# Recognition of an Arabidopsis GST C-terminal domain by a helical minibinder

The target is a GST C-terminal domain-containing protein from Arabidopsis. Its site is a largely nonpolar surface formed by several helices, with charged residues at the margins. The binder is a 64-residue miniprotein with three helices.

Target sequence: MNVGFVSMARADEKGREVLAEKARELIMYLEKELVGKDYFGGKTVGFLDFVAGSLIPFCLERGWEGIGLEVITEEKFPEFKKWVRNLEKVEIVKDCVPPREKHVEHMNYMTERVRSS

Starting binder: MTDKKIFDIAVKLIELFPEEFSDPLEEAIDEVYDLLDKGLDNNYSKEEVKKIINQFKYAFFYKQ

Computed backbone of the complex, before any changes:
Amino acid sequence: MNVGFVSMARADEKGREVLAEKARELIMYLEKELVGKDYFGGKTVGFLDFVAGSLIPFCLERGWEGIGLEVITEEKFPEFKKWVRNLEKVEIVKDCVPPREKHVEHMNYMTERVRSS
Amino acid sequence: MTDKKIFDIAVKLIELFPEEFSDPLEEAIDEVYDLLDKGLDNNYSKEEVKKIINQFKYAFFYKQ
């Protein structure tokens, strides 16, 4: 299996932007659901927050950033970004998820190796 | 939205990138749906959550 978005890193830039827009449409559903909430279940972190967080901000979004694709911004998705910051404070997340900056730097390094091959 | 519907959105996002699917990723997704069907969303164990987080991380970012 390829690491994250390796095959996506080799795709053309127009194709990536179309996919980014499709992704934003899906993220908007989550954004609307999070209005007025700290977590999907309300005021406390739950199972869904951990599994959705693992897939979206901590895997997909970091992969997107590694290939130079800006999908989720504070201007368009303020509640989603707030939700991610709330999750980053939770001990389970701190234990399992690497610091964002170093993780994205690693993904960028991997992407550059794929694109130069 | 229900928890399953919210998780459906996460899966649909992955489906935009079908070349990135793997057997370990699909197994982890199936396990999450099974747990959500059983209504364990508020009675999760820390160990089970950590296992799932690491399974997703492994499926996206590591080859072993």

All structures and outcomes here are computed, and experiments could tell a different story. Each candidate carries substitutions in the binder and is compared with the incumbent, the best design so far.

## 1. Lys12Trp, Val32Asn

Binder Lys12, in helix 1, lies against target Leu26, while Val32, in helix 2, meets target Val51. The candidate is far inferior by the score and has no reliable pose. A polar amide may suit Val51 poorly, or the indole may be too bulky; the effects cannot be separated.

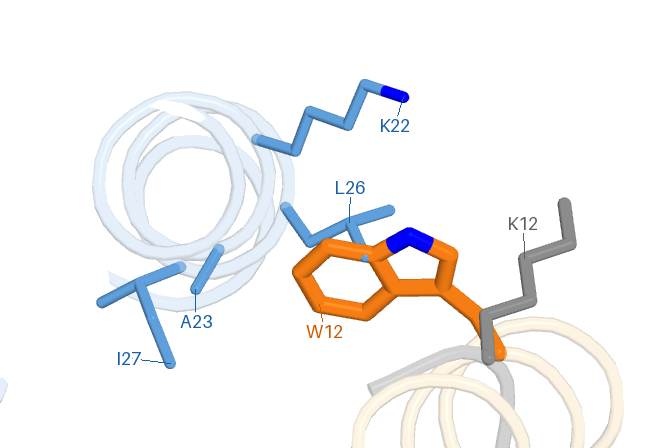
Lys12Trp overlaid on the incumbent's pose near Lys22, Ala23, Leu26 and Ile27, with the old side chain gray, the new one orange and target residues blue. Dashes in these pictures mark polar contacts in a single prediction; the description keeps to bonds found in a majority of the models.

## 2. Ser22Phe, Phe61Tyr

The binder's loop residue Ser22 has no lasting target contact, whereas Phe61, in helix 3, touches target Cys59, His103 and Met107. A much weaker binder is expected. Its placement is uncertain, so contacts offer no explanation.

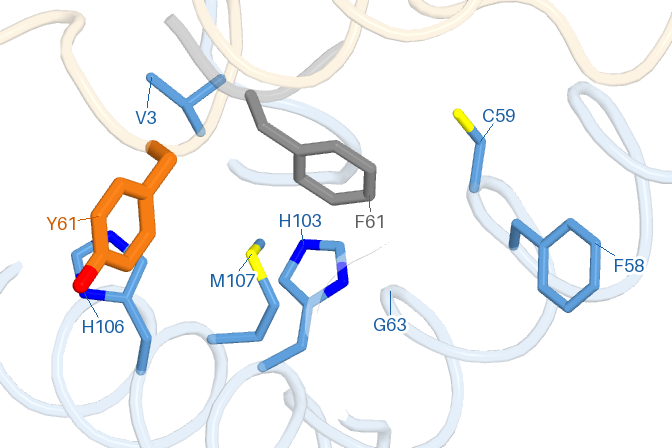
Phe61Tyr overlaid on the incumbent's pose near target Cys59, His103, His106 and Met107.

## 3. Asp3Glu, Phe60Gln

Binder Asp3, early in helix 1, rests on target Leu48, and Phe60, in helix 3, covers target Leu55, Cys59 and Leu60. By the score, this pair is far inferior. One substitution lengthens an acid and the other removes a ring, but without a dependable pose the cause remains open.

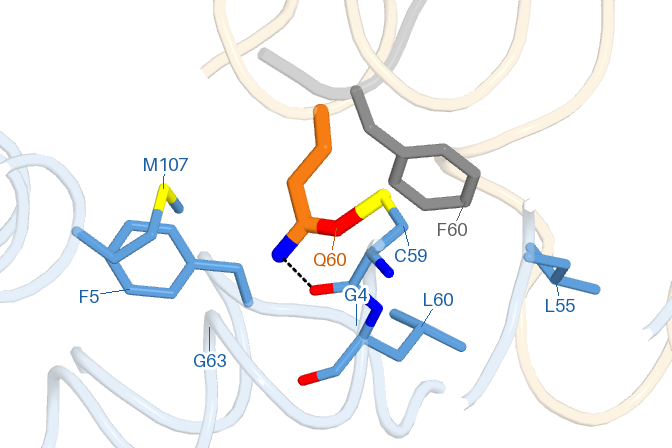
Phe60Gln with target Leu55, Cys59 and Leu60.

## 4. Ile9Glu, Ala10Asp, Glu19Gln, Phe21Ala

In binder helix 1, Ile9 contacts target Leu26, Tyr29 and Leu30, and Ala10 faces target Leu55 and Ile56. In the following loop, Glu19 grazes target Asn2 and Ser7, while Phe21 has no regular partner. The candidate is expected to bind much more weakly, and no convincing complex emerges. Placing adjacent carboxylates against hydrocarbon, where they would lose hydration, is a plausible cause.

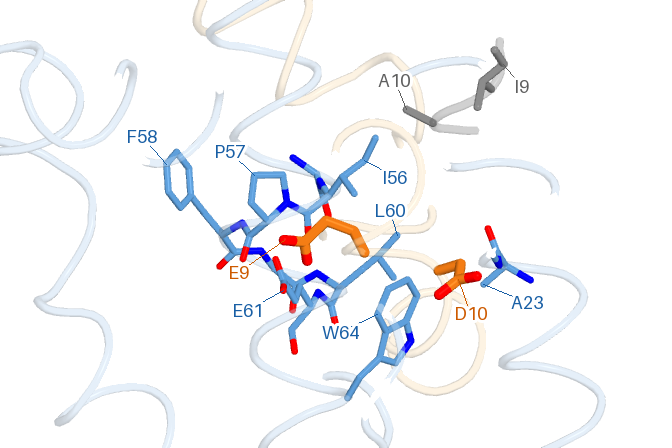
Ile9Glu and Ala10Asp overlaid on the incumbent's pose near target Leu55, Ile56 and Leu60.

## 5. Leu13Thr, Val32Ala

Binder Leu13 extends from helix 1 to target Ala23, Leu26, Ile27 and Ile56; Val32 meets target Val51. The candidate is superior by the score and becomes the incumbent, carrying both substitutions forward.

Thr13 retains only Ile56, and Ala32 still reaches Val51. Elsewhere, binder Phe7 gains target Leu48 and Ala52, and binder Leu36 also gains Leu48. The smaller side chains may let neighbouring residues settle more closely, although neither substitution can be credited alone.

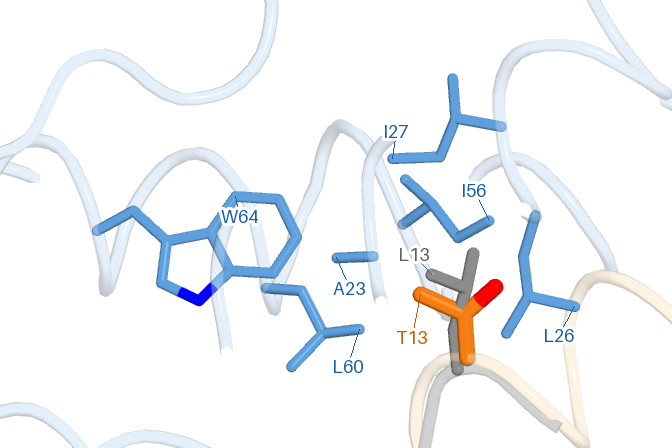
Leu13Thr with target Ala23, Leu26, Ile27 and Ile56.

## 6. Phe7Tyr, Ile9Trp, Tyr44Val, Gln64Asn

Binder Phe7, in helix 1, contacts target Leu48, Val51, Ala52 and Leu55, while Ile9 meets target Leu26, Tyr29 and Leu30. The loop residue Tyr44 spans target Val45, Gly46, Phe47 and Phe50, and terminal Gln64 touches target Met1. The prediction is for a much weaker binder.

The pose shifts. Tyr7 has no stable contact, Trp9 leaves Leu26 and reaches Ala52 and Ile56, Val44 keeps only Phe47, and Asn64 skims target Met110 and Arg113. Added bulk on helix 1 may displace it from its seat.

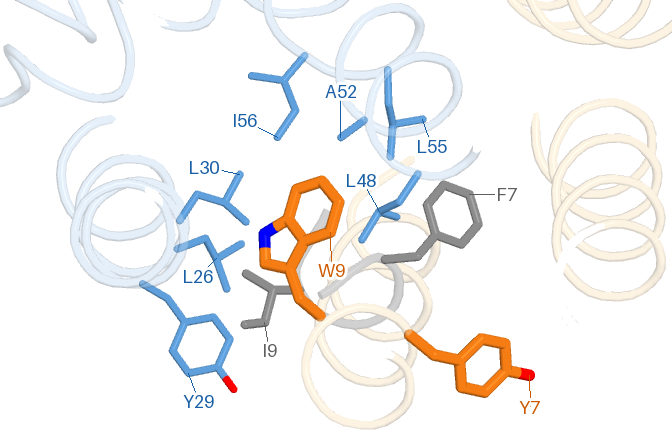
Ile9Trp and Phe7Tyr with target Tyr29, Leu30, Leu48, Ala52 and Ile56.

## 7. Ala10Val, Ile52Ala

Binder Ala10 now touches target Ile56, and Ile52, in helix 3, bridges target Phe47 and Val51. This candidate is inferior by the score.

Val10 adds target Leu30, Ala52 and Leu55, but Val51 loses both binder position 52 and binder Ala32. A backbone hydrogen bond from binder Asp41 to Phe47 also disappears. The extra contacts may reflect crowding, or may simply fail to repay the loss at Val51.

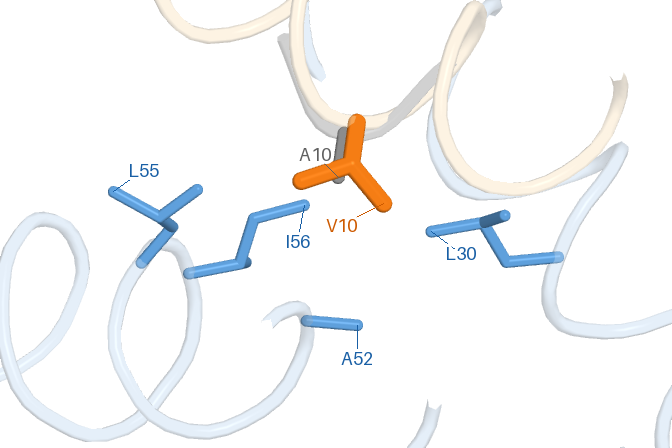
Ala10Val with target Leu30, Ala52, Leu55 and Ile56.

## 8. Phe17Leu, Glu20Ala, Lys57Tyr, Phe61Tyr

In the binder's first loop, Phe17 sits among target Met8, Leu19, Leu60 and Trp64, and Glu20 hydrogen-bonds to the backbone of target Gly4 and Phe5. In helix 3, Lys57 bonds to the target's Cys96 backbone and touches Pro98, while Phe61 meets target His103 and His106. The score is essentially unchanged, and the incumbent stays.

Leu17 finds Gly4, Phe5 and Leu60, Ala20 makes a backbone hydrogen bond with target Asn2, and the tyrosines keep Pro98 and His103. Leucine apparently supplies adequate nonpolar surface. Tolerance of Tyr61 here casts suspicion on Ser22Phe in candidate 2.

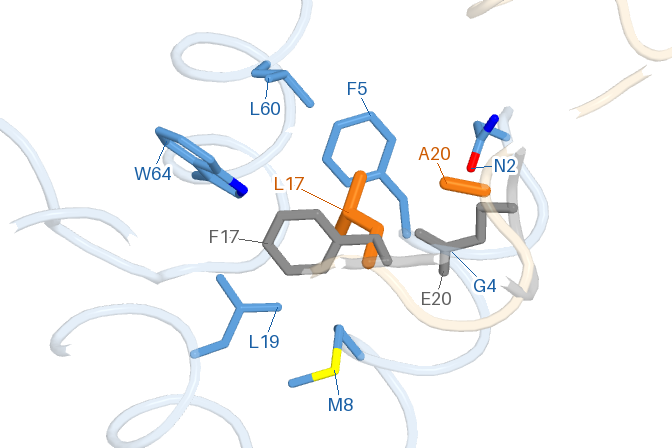
Phe17Leu and Glu20Ala with target Asn2, Gly4, Phe5, Met8, Leu19, Leu60 and Trp64.

## 9. Phe17Arg, Phe60Ile, Phe61Asp, Gln64Asn

Binder Phe17 occupies the patch around target Trp64, and Phe60 touches target Val3, Leu55 and Cys59. Binder Phe61 meets the target's His103 and His106, and Gln64 its Met1. Weaker binding is expected.

Arg17 disengages, Ile60 keeps only Cys59, and Asp61 and Asn64 make merely glancing contacts. Binder Leu16 also loses target Ala23 and Leu26. Charged groups probably substitute poorly for the rings at 17 and 61.

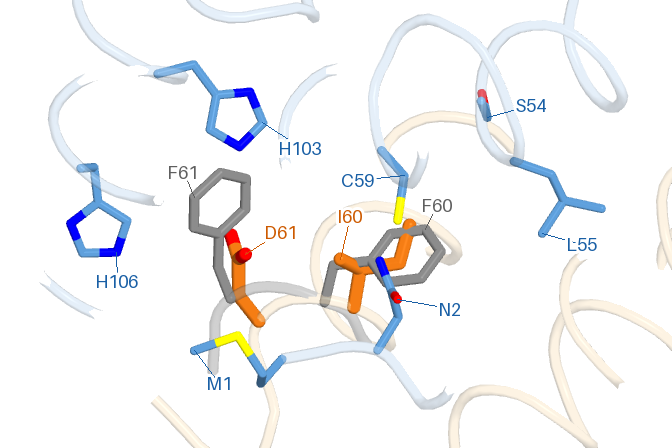
Phe60Ile and Phe61Asp with target Met1, Leu55, Cys59, His103 and His106.

## 10. Ile6Thr, Glu20Ile, Leu40Ile, Tyr44Met

Binder Ile6, in helix 1, contacts target Glu33, Phe40 and Leu48, and Glu20 bonds to the target's N-terminal backbone. In the second loop, Leu40 brushes target Phe47, while Tyr44 covers it and Phe50. The score marks the candidate as far inferior, and its pose is unresolved. Reduced nonpolar surface at 6 or loss of the ring at 44 could be responsible.

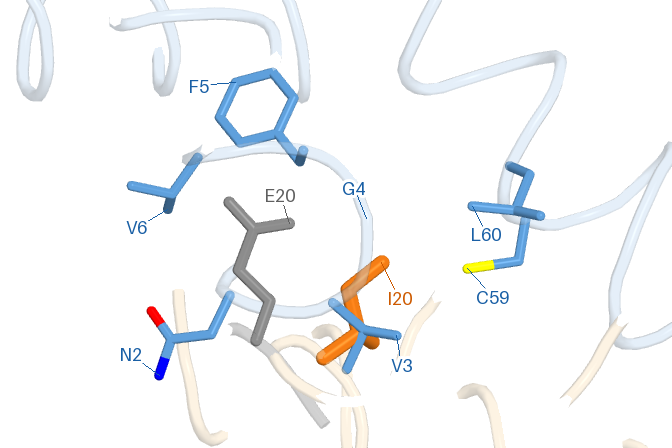
Glu20Ile overlaid on the incumbent's pose near target Val3, Gly4 and Phe5.

## 11. Phe7Ile, Phe17Asn, Glu19Asp, Ala59Met

Binder Phe7 spans target Leu48, Val51, Ala52 and Leu55, and Phe17 lies by target Trp64. Binder Glu19 grazes target Ser7; Ala59, in helix 3, has no consistent partner. Predicted binding is much weaker.

Ile7 keeps Leu48 and Val51, Asn17 only skims target Gly4 and Leu19, and Met59 remains unengaged. Asp19 hydrogen-bonds to Ser7 and the backbone of target Val6 and Ser7. These bonds seemingly cannot compensate for lost nonpolar contact, notably at 17.

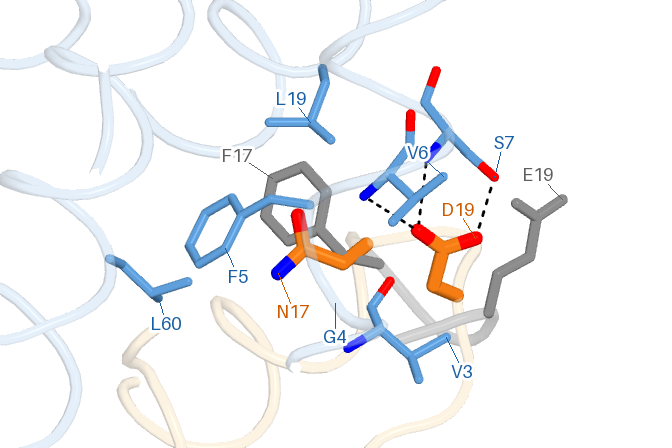
Phe17Asn and Glu19Asp with target Gly4, Val6, Ser7 and Leu19.

## 12. Ile6Lys, Glu20Tyr

Binder Ile6 nestles against target Glu33, Phe40 and Leu48, while Glu20 lies along target Val3, Gly4 and Phe5. The pair is far inferior by the score and yields no trustworthy pose. Since Ala20 is tolerated in candidate 8, losing glutamate alone is an unlikely cause. Charge at 6 or bulk at 20 is more plausible.

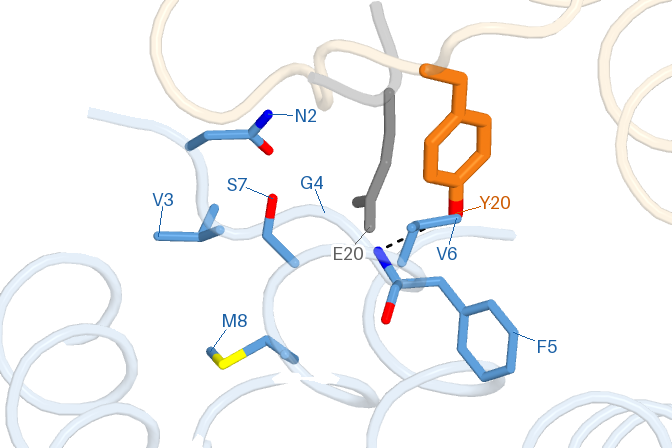
Glu20Tyr with target Val3, Gly4, Phe5 and Val6.

## 13. Ala10Lys, Phe17Tyr, Tyr44Val, Lys63Ala

Binder Ala10 faces target Ile56, Phe17 sits by target Leu60 and Trp64, and Tyr44 covers target Phe47 and Phe50. Near the binder's end, Lys63 brushes target Met1 and Asn2. A far weaker binder is expected, with no clear docking arrangement. Lysine may be too large and charged for position 10, consistent with the aspartate and valine results, though the other substitutions could contribute.

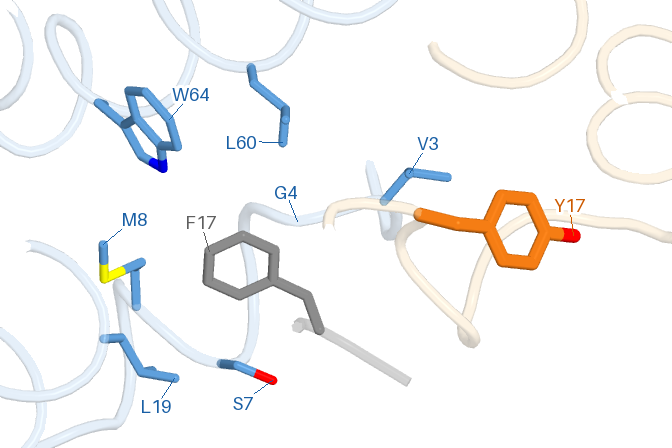
Phe17Tyr overlaid on the incumbent's pose near target Met8, Leu19, Leu60 and Trp64.

## 14. Phe60Met, Gln64Thr

Binder Phe60 contacts target Val3, Leu55 and Cys59, and Gln64 touches target Met1. Candidate and incumbent are about level by the score, so neither substitution is kept.

Met60 retains Cys59 and forms a backbone hydrogen bond with target Asn2, while Thr64 still meets Met1. The ring at 60 appears dispensable.

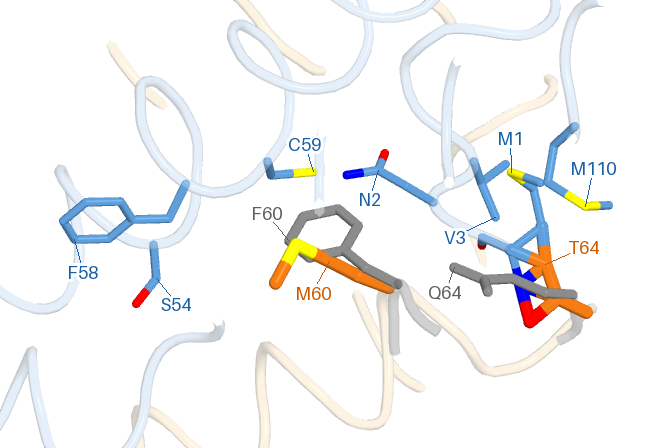
Phe60Met and Gln64Thr with target Met1, Asn2, Val3 and Cys59.

## 15. Leu16Ser, Val49Ile, Ile53Val, Lys57Ile

Binder Leu16, ending helix 1, touches target Lys22, Ala23 and Leu26. Along helix 3, Val49 meets target Phe47, Phe50 and Ile92, Ile53 meets target Phe50 and Cys96, and Lys57 bonds to the Cys96 backbone. The candidate is expected to be a stronger binder, and all four substitutions pass into the new incumbent.

Ile49 contacts Phe50 and Ile92, and Val53 keeps its predecessor's partners, whereas Ser16 and Ile57 touch the target only lightly. Binder Ala10, Thr13 and Pro18 gain target Ala52, Leu26 and Ser7, respectively, although some contacts near target Phe47 are lost. Redistributing bulk may improve the overall seating, but no single substitution is isolated.

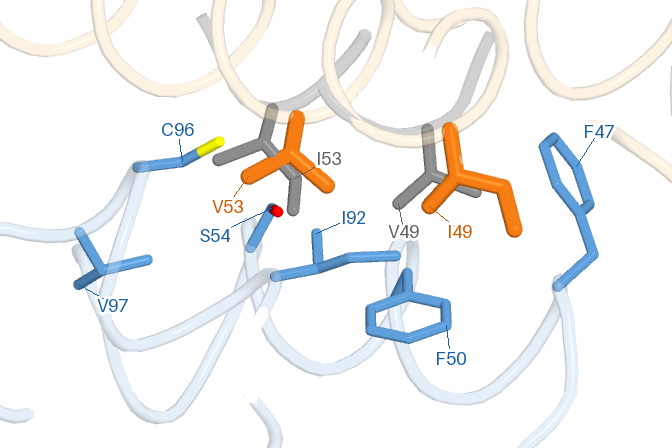
Ile53Val and Val49Ile with target Phe47, Phe50, Ile92 and Cys96.

## 16. Phe7Leu, Ile9Thr, Ile49Thr, Phe60Glu

Binder Phe7 contacts target Leu48, Val51 and Leu55, and Ile9 meets target Leu26, Tyr29 and Leu30. Binder Ile49 touches target Phe50 and Ile92; Phe60 covers target Leu55 and Cys59. Expected binding is about the same, leaving the incumbent in place.

Leu7 makes only light contact, Thr9 retains both leucines, and Thr49 keeps its partners. Glu60 touches Cys59 and forms a backbone hydrogen bond with target Met1. Threonine's methyl group may preserve enough nonpolar contact. Tolerance of Glu60 also suggests that polarity at 60 alone does not explain candidate 3.

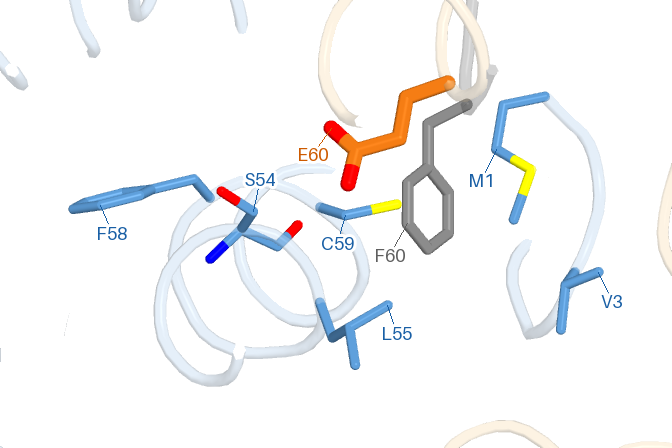
Phe60Glu with target Met1, Leu55 and Cys59.

## The resulting design

Candidate 15 is the best overall, combining Leu13Thr, Leu16Ser, Val32Ala, Val49Ile, Ile53Val and Lys57Ile. It is far superior to the starting binder by the score, and its interface is predicted with confidence.

Final binder: MTDKKIFDIAVKTIESFPEEFSDPLEEAIDEAYDLLDKGLDNNYSKEEIKKIVNQFIYAFFYKQ

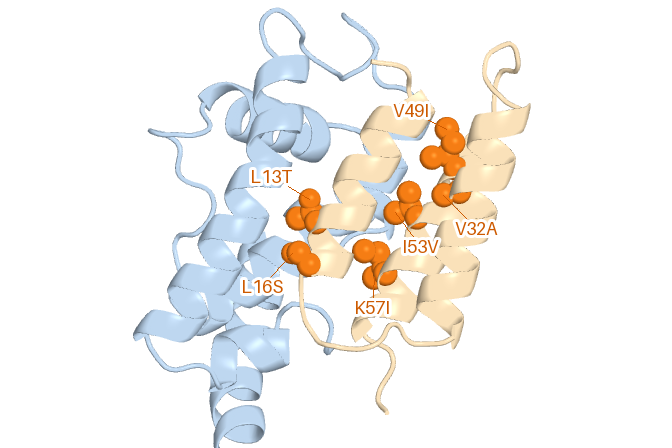
The final complex, with the target pale blue, the binder pale orange and side chains that differ from the start shown as orange spheres.

## What the target asks of a binder

The predictions favor a closely fitted nonpolar face. Binder Ile6 and Phe7 cover the region around target Leu48, with small Ala10 and Thr13 against target Ile56. Binder Phe17 fills the patch around target Trp64, where leucine is also tolerated. Binder Ala32, Tyr44 and Ile52 cover target Phe47 and Val51, while Ile49 and Val53 continue across target Phe50, Ile92 and Cys96.

At the rim, binder Lys46 and Lys50 form modelled salt bridges with target Glu91 and Asp95, and binder Glu19 hydrogen-bonds around target Ser7. Binder position 60 accepts varied chemistry.

The predictions disfavor enlarging binder position 10, placing polar groups at 6 or 17, putting large hydrophobic residues at 20, and removing the ring at 44. Because substitutions come in groups, these preferences remain inferences. Together they favor side chains sized to let the whole binder settle over those that merely add local contacts.